# Design review: a nanobody against a DJ-1/PfpI domain protein

The target is a DJ-1/PfpI domain-containing protein known from a marine sediment metagenome, and the sequence used here may be only one domain of it. It belongs to a widespread protein superfamily that also includes human DJ-1.

Target sequence: MAKKVLLLIENEFRDEEVIYPYYRFKEAGYDVKVVGPEADKEYKGKFGVVFKSDLSASQISLDDVVALIIPGGNAPDKMRIQKNMVDLVKRASYQQKIIAAICHGGLMLVEADIVRGRKVTGYRSIATDLKNAGGAVSR

The binder is a nanobody of 117 residues, numbered sequentially along the chain.

Starting binder sequence: EVQLVESGGGLVQPGGSLRLSCAASGGTLYNYATGWFRQAPGKEREFVAAIIQILGYTAYADSVKGRFTISADNSKNTAYLQMNSLKPEDTAVYYCAKDNDDDGVDWGQGTLVTVSS

Predicted structure:
């Protein structure tokens, strides 16, 4: 049973904060789903990185989801006016899923943690650091 | 506070080449998205190319793919844009940009590139 990580996306996301968690969680063995307001749609970061959504927020079941990741940049401002995205975050919060806002400081902690043997240890450290940073930094 | 200084702009004939440099001080480029945007007269600023050195990741606008190459030298804290096969439509002020820790982007002052006979 593959645990899922939802990577929320909207235009003008902070490019590092989508690319880094996407690949690191995939390397750790998670089923990473890119979730936007619309499925199968391209979203562009502030610096030209393009990610295509796998699913819309309206299509998401939280049953196997362990975490939601919200990248920075202007994407959160664009997400908060999308009802299905807000509803997804509310549902995840009510079900006590990990909700992490990735900030640049969190990326540095992830990088420091990945030196060797990063499969399980890297994941646990990333999840803890993003949870703490998301709650403390709010950036 | 980060300062970005562009250089290497100028006048070049169609089909020619230029190399732009963006030297950074007051902060590292290594773990931030860094790139180039351009603005032609009367147009909105548009994305050209970006690099994220720590991840080994580059991105390019469709209009420049295959002609422009972004690179960086971390030891000099400098990013570069090699522009080959230049066309008149590449004429613009080219701005270096760096993502920052807050909710913004650090911008250079720009360097003019003119492609003309």

The site combines a helix, a strand and nearby loops. The helix carries acidic D15 and E16, then I19, Y20, Y23 and R24. The strand residues G48, V49 and F51 lie alongside, and the loops supply basic R14 and K46, greasy F47, and G73. The surface is therefore partly charged and partly oily.

In the starting design, binder A33 in CDR1 made a backbone hydrogen bond to target E16. Binder F37, F47, A50, A97 and V105 gathered around target F47. In CDR2, I52 lay against E16, L55 against I19 and Y20, and Y57 against I19 and V49. In CDR3, D99 formed salt bridges with R14 and K46, close to the like charge of E16.

Both the structures and the outcomes below are computed; nothing was measured in a laboratory. Each step was compared with the template, meaning the best design up to that point.

## N to D at position 100, D to Y at position 101

Both replacements fell in CDR3. The backbone of N100 hydrogen-bonded to target R14, while D101 only grazed R14 and R139. The pair came out level with the template in the prediction, so the template stayed as it was. D100 kept the backbone bond, and Y101 gained one of its own to R14. A backbone bond does not rely directly on side-chain chemistry, which may be why so little changed.

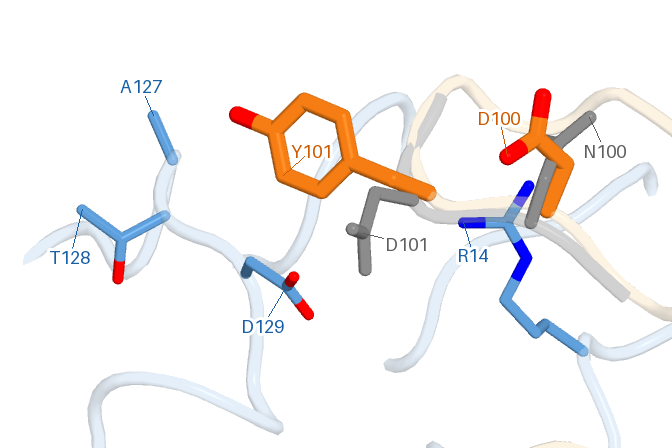
Binder N100D and D101Y near target R14, A127, T128 and D129, with the old side chains gray, the new ones orange and the target's residues blue. Dashes in these pictures mark polar contacts in a single prediction; the description keeps to bonds found in a majority of the models.

## N to T at position 31, K to W at position 98

N31 in CDR1 made slight contact with target E16, and K98 in CDR3 made slight contact with target F47. With both replaced, the prediction put the design level with the template, which was kept. T31 lost its touch on the target, and W98 still only brushed F47. Elsewhere, D99 gained a backbone bond to R14 and D103 a salt bridge with K46, but A33 no longer packed against E16. These gains and losses may have offset each other.

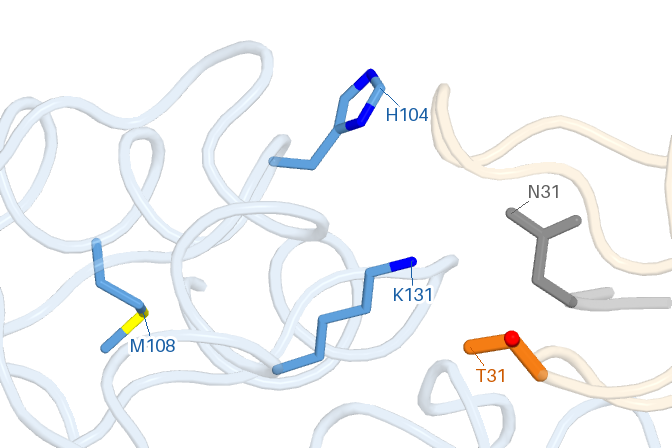
Binder N31T, with target H104, M108 and K131 drawn.

## A to Y at position 33

This single replacement put a large aromatic ring in CDR1, where small A33 had packed against target E16 and F47 and bonded to E16 through its backbone. In the prediction the variant came out far behind, and the template was retained. The model found no reliable placement for Y33, so its contacts cannot be described. Tyrosine's size is the likeliest problem in a spot that alanine had filled.

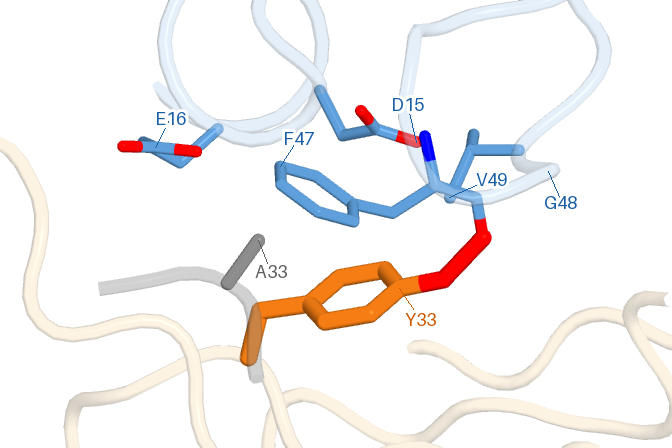
Binder A33Y beside target D15, E16, F47, G48 and V49.

## A to I at position 97

A97, at the start of CDR3, rested against target F47. Isoleucine kept the greasy character but added bulk. Far behind the template is where the prediction placed it, and the template did not change. No trustworthy pose emerged for I97. Since polarity barely changed, the added size is the more plausible cause.

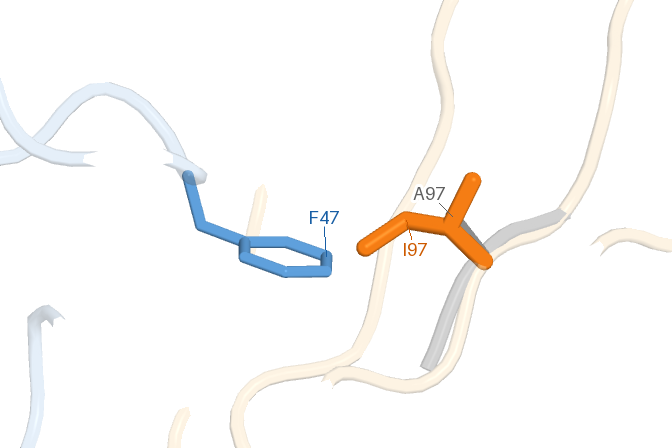
Binder A97I beside target F47.

## G to R at position 35, D to T at position 99

G35 only skimmed target F47. D99 did much more, packing on R14 and F47 and pairing its charge with R14 and K46. The double replacement came out behind in the prediction, and the template carried on unchanged. Neither new residue could be placed with confidence. Threonine cannot form the salt bridges of D99, which may have contributed, but the large, charged arginine arrived in the same step and the two effects cannot be separated.

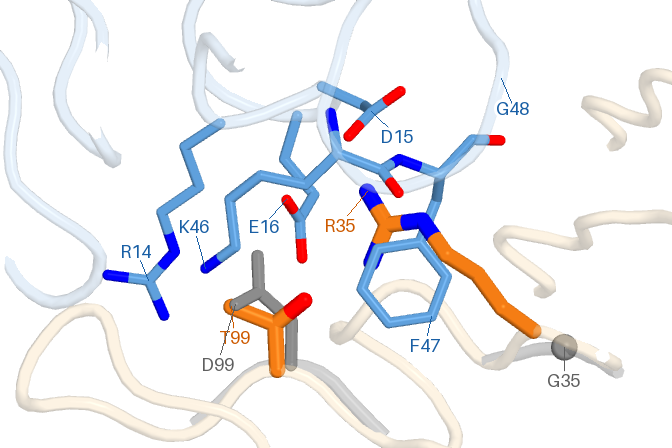
Binder G35R and D99T near target R14, D15, E16, K46, F47 and G48.

## I to F at position 52, L to V at position 55

Both positions lie in CDR2. I52 packed on target E16, and L55 on I19 and Y20. With both replaced, the design came out ahead in the prediction and became the new template.

F52 spread over D15, E16, I19, Y20 and V49, while V55 moved to Y20, Y23 and R24. I54 and A59 also gained packing, on Y20 and V49. In exchange, binder F47 lost its packing on target F47, and D99 its salt bridge with K46. The broad aromatic face of F52 probably helped cover this mixed surface, although the step does not show how much V55 contributed.

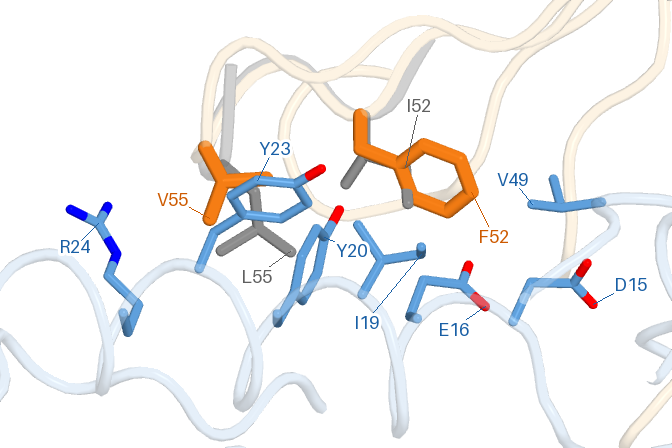
Binder I52F and L55V against target D15, E16, I19, Y20, Y23, R24 and V49.

## D to E at position 99

In the new template, D99 held a salt bridge with target R14 and packed on E16 and F47, with the like charges of D15 and E16 close by. The replacement kept the negative charge and lengthened the side chain. Made alone, it came out ahead in the prediction, and E99 joined the template.

The E99 side chain hydrogen-bonded to the backbone of E16 and packed on R14, E16 and F47. The nearby like charges remained, and the R14 contact was now packing, not a salt bridge. N31 gained a backbone bond to Y20, while I54 lost its packing there. Longer reach is the likely advantage.

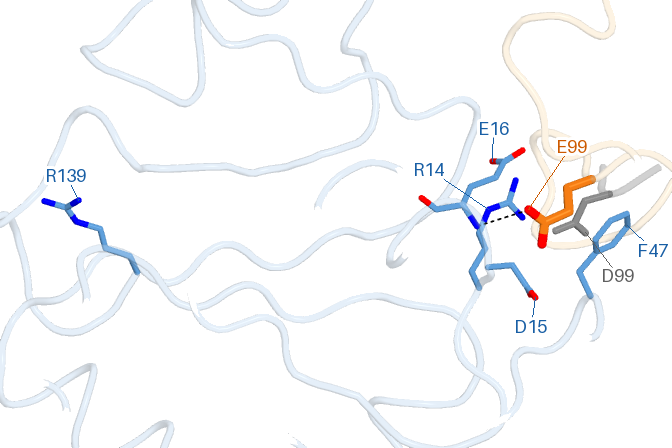
Binder D99E near target R14, D15, E16, F47 and R139.

## V to L at position 55, D to E at position 103

V55 packed on target Y20, Y23 and R24. D103 in CDR3 formed salt bridges with R14 and K46, plus a backbone bond to K46. Replacing both left the design far behind in the prediction, and the template stood.

L55 shifted to I19 and Y20. E103 lost both salt bridges, bonded through its side chain to the backbone of G73, and sat near the like charge of E17. Y57 and A59 also lost packing, on Y23 and V49. The lost charge pairing may have been costly, but the change at 55 came with it.

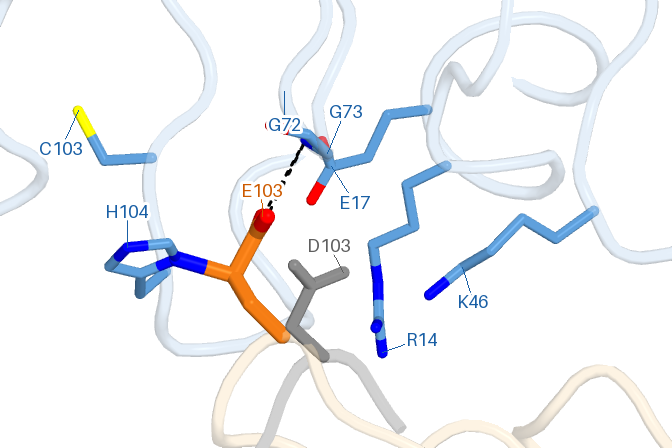
Binder D103E, from the step shared with V55L, near target R14, E17, K46, G72, G73, C103 and H104.

## Y to V at position 32, G to L at position 35

Y32 in CDR1 lightly touched target E16 and Y20, and G35 lightly touched F47. The prediction set this pair far behind, so neither replacement was carried forward.

The new residues themselves still made only slight contacts, but the whole binder shifted. Binder F47 gained packing on V49, and E99 a salt bridge with R14. Against that, N31 lost its backbone bond to Y20, and A33 and A50 lost their packing on target F47. Leucine's bulk in place of glycine might have prompted the shift, though V32 could equally have played a part.

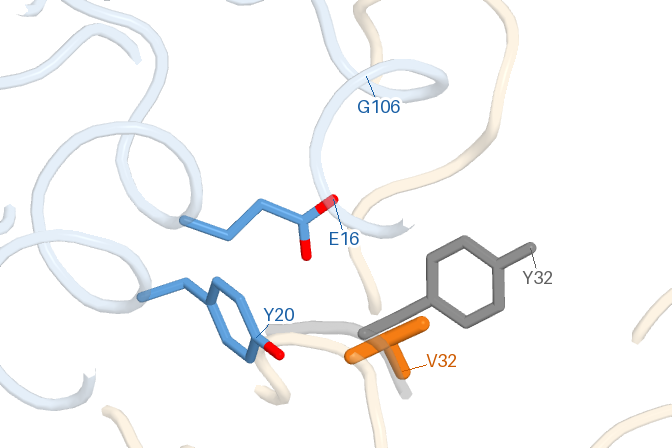
Binder Y32V near target E16, Y20 and G106.

## Y to G at position 32, D to E at position 103

This step removed the lightly placed Y32 ring and again lengthened D103, which held salt bridges with target R14 and K46. It came out level with the template in the prediction, and the template was not altered.

The backbone of G32 bonded to E16. E103 kept its salt bridge with K46 and packed on R14 and C103, again near the like charge of E17. I54 regained packing on Y20, but N31 lost its backbone bond there, and A33 lost both its bond to and its packing on E16. Retaining one charge pair may have helped limit the damage.

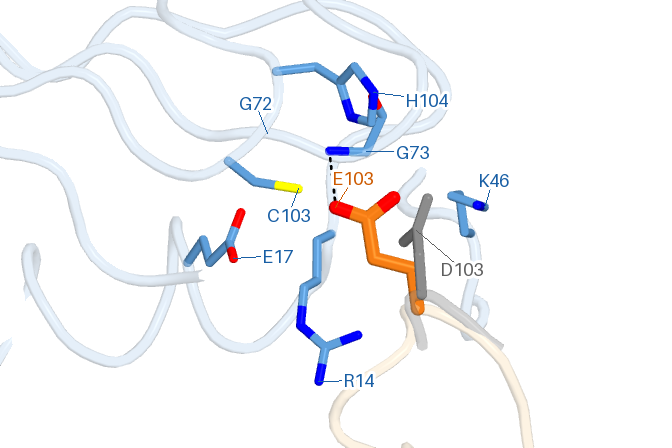
Binder D103E, from the step shared with Y32G, near target R14, E17, K46, G72, G73, C103 and H104.

## V to T at position 105

V105, late in CDR3, packed on target F47. Threonine has a similar size but carries a hydroxyl group. On its own, this replacement came out behind in the prediction, and valine stayed in the template. T105 still packed on F47, so the listed contacts do not explain the drop. The added polarity beside a greasy ring is a reasonable suspect.

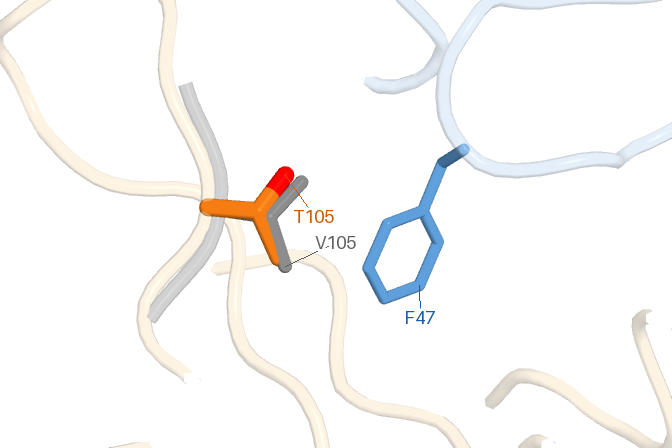
Binder V105T beside target F47.

## G to T at position 104

G104 merely grazed target R14. Its replacement by threonine, tested alone, came out far behind in the prediction, leaving the template intact.

T104 held no lasting contact. Farther away, N31 lost its bond to Y20, A33 its packing on E16, and E99 its bond to the backbone of E16. Gains by V55 on I19, Y57 on V49 and D101 at R14 did not make up for this. Glycine is unusually flexible, and a bulkier residue may have kept CDR3 from settling as before.

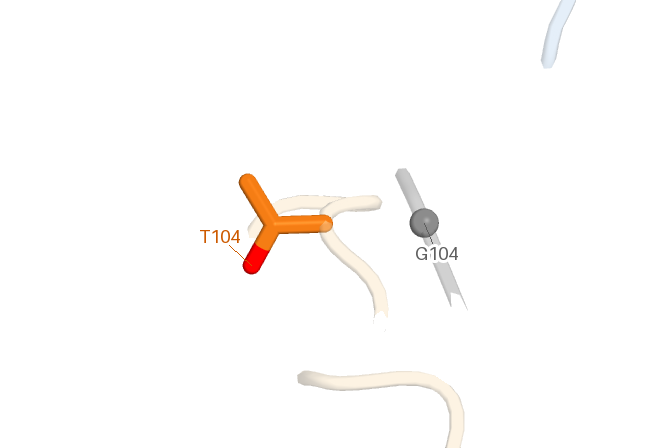
Binder G104T, with no target residue close enough to be drawn.

## N to D at position 31, Y to R at position 57

The backbone of N31 bonded to target Y20, and Y57 packed on I19 and Y23. The two replacements together came out behind in the prediction, and the template was kept.

R57 held the same packing and added a hydrogen bond to Y23. D31 lost the backbone bond and only brushed E16 and Y20. A33 and F52 lost packing on E16, and A59 moved from V49 to G48, while I54 gained Y20 and V55 gained I19. A new negative charge near E16 may have been unwelcome, but R57 cannot be cleared.

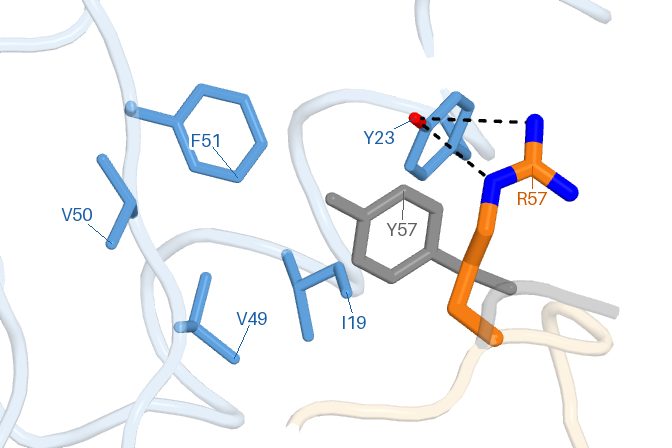
Binder Y57R near target I19, Y23, V49, V50 and F51.

## K to A at position 98, E to I at position 99

K98 brushed target F47. E99 packed on R14, E16 and F47 and bonded to the backbone of E16. Losing both side chains put the design far behind in the prediction, and the template held.

A98 still brushed F47, and I99 packed on the same three residues as E99. What disappeared was the side-chain hydrogen bond, along with the backbone bonds of N31 to Y20 and A33 to E16, and A33's packing on E16. Greasy packing alone probably could not replace polar contact at 99, with A98 as a possible contributor.

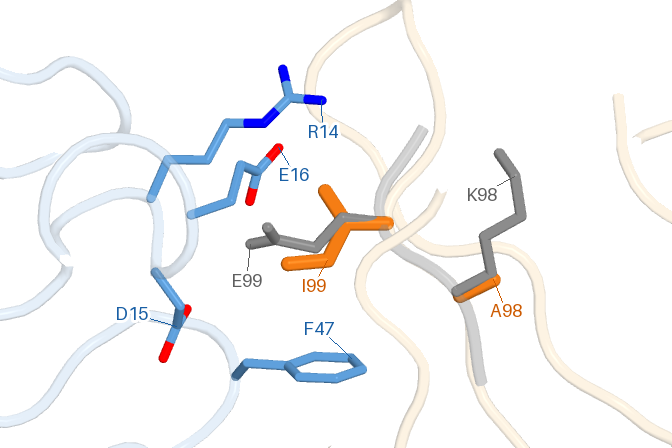
Binder K98A and E99I near target R14, D15, E16 and F47.

## N to L at position 31, A to I at position 50

N31 supplied its backbone bond to target Y20, and A50 in CDR2 packed on F47. Far behind was the prediction for the double replacement, and the template remained.

L31 packed on M108, I50 touched both F47 and V49, and Y57 gained V49. Yet N31's bond was gone, A33 left F47, and F52 left D15 and V49. The extra bulk at 50 may have disturbed its neighbors, although L31 could also be responsible.

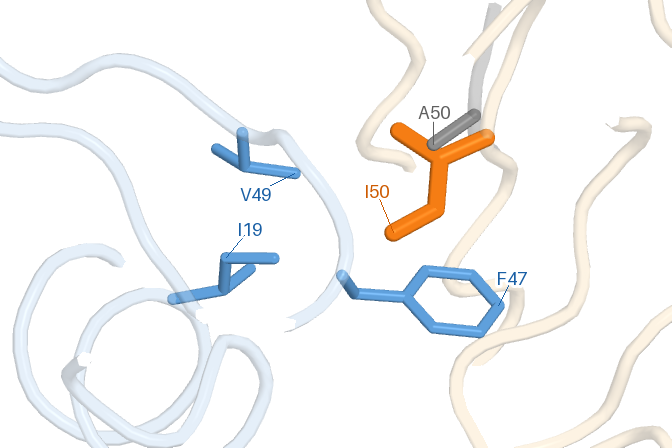
Binder A50I near target I19, F47 and V49.

## F to T at position 52, A to E at position 59

F52 covered target D15, E16, I19, Y20 and V49, and A59 packed on V49. Their joint replacement came out far behind in the prediction, so both original residues stayed. Neither T52 nor E59 had a dependable modelled position. Threonine lacks the broad aromatic surface of F52, a likely handicap, but the charge introduced at 59 may also have hurt.

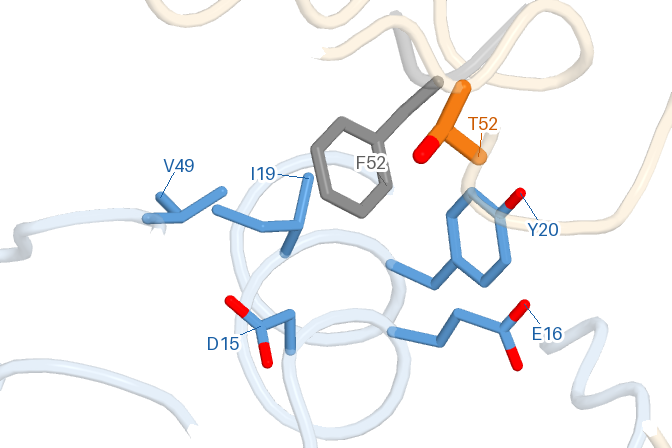
Binder F52T near target D15, E16, I19, Y20 and V49.

## K to R at position 98, D to L at position 103

K98 lightly touched target F47, while D103 paired with R14 and K46 and made a backbone bond to K46. The prediction placed this combination far behind the template, which was retained. R98 touched F47 as lightly as lysine had. L103 packed on R14 and C103 but lost the salt bridges and the backbone bond. An uncharged side chain cannot pair with those basic residues, which probably mattered.

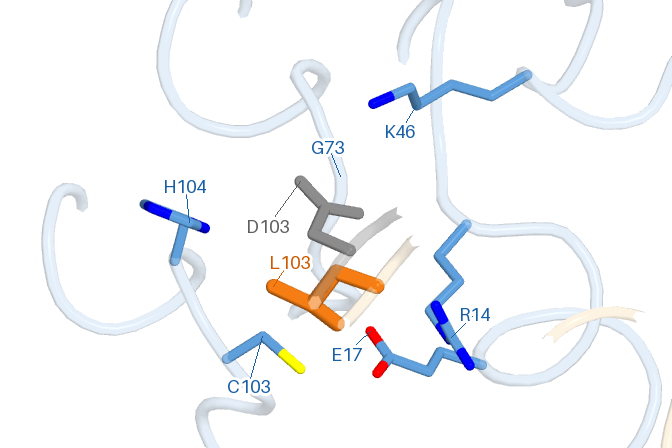
Binder D103L near target R14, E17, K46, G73, C103 and H104.

## Y to G at position 32, E to H at position 99

Y32 made slight contact with target E16 and Y20. E99 packed on R14, E16 and F47 and bonded to the backbone of E16, with like charges nearby. The two replacements together came out ahead in the prediction, and both entered the template.

H99 hydrogen-bonded to R14 and E16 and kept all of E99's packing. The backbone of G32 bonded to Y20 as N31 gave up its bond there, D103 gained packing on K46, and A33 lost packing on E16. Removing a negative charge from beside D15 and E16 may have helped, but the share owed to G32 is unknown.

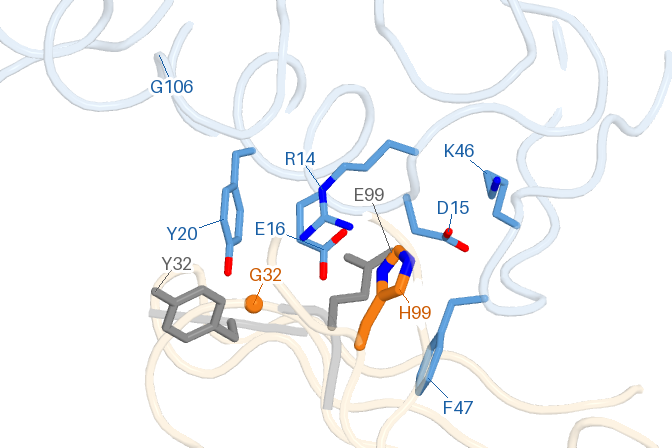
Binder Y32G and E99H near target R14, D15, E16, Y20, K46, F47 and G106.

## The best design

The last template was the best overall, and it came out far ahead of the starting design in the prediction. It differs by Y to G at 32, I to F at 52, L to V at 55 and D to H at 99, and its interface was modelled with confidence.

Final binder sequence: EVQLVESGGGLVQPGGSLRLSCAASGGTLYNGATGWFRQAPGKEREFVAAIFQIVGYTAYADSVKGRFTISADNSKNTAYLQMNSLKPEDTAVYYCAKHNDDDGVDWGQGTLVTVSS

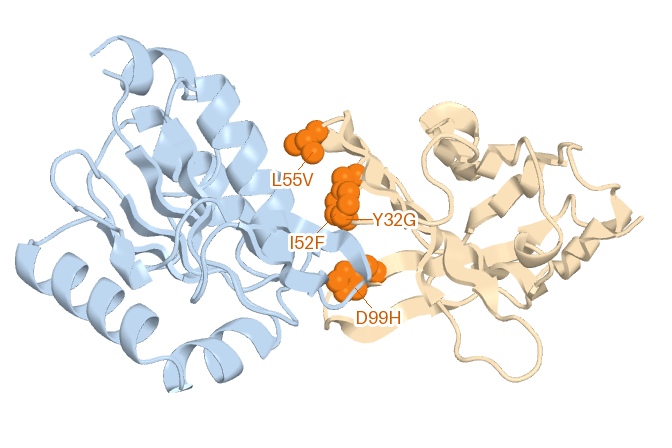
The whole final complex, with the target pale blue, the binder pale orange, and the side chains that differ from the start shown as orange spheres.

## What this target wants from a binder

The predictions favor a broad aromatic residue at binder position 52, lying across target D15, E16, I19, Y20 and V49. Phenylalanine did well there and threonine poorly, though each came with a partner. Valine at 55 belongs to the favored set, but its own effect was never isolated.

Position 99 favors a polar side chain with enough reach to hydrogen-bond around R14 and E16 while packing on F47. Glutamate beat aspartate in a clean comparison, and histidine then did better alongside G32. Threonine and isoleucine fell behind in paired steps. At 103, aspartate is the safest choice, facing basic R14 and K46. Glutamate gave mixed results, and leucine, also in a pair, did badly.

Around target F47, the predictions favor small or compact residues: alanine at 33 and 97, and valine at 105. The single replacements there support avoiding tyrosine at 33, isoleucine at 97 and threonine at 105. Alanine at 50 looks worth keeping, on weaker evidence. Glycine is clearly favored at 104 and probably at 35, where both larger residues fell behind in pairs. Glycine was also tolerated at 32.

The general lesson is to match charge near R14 and K46, limit negative charge near D15 and E16, and avoid bulk where the binder already fits closely. A contact gained in one place was often paid for in another, so the whole interface should be checked after every change.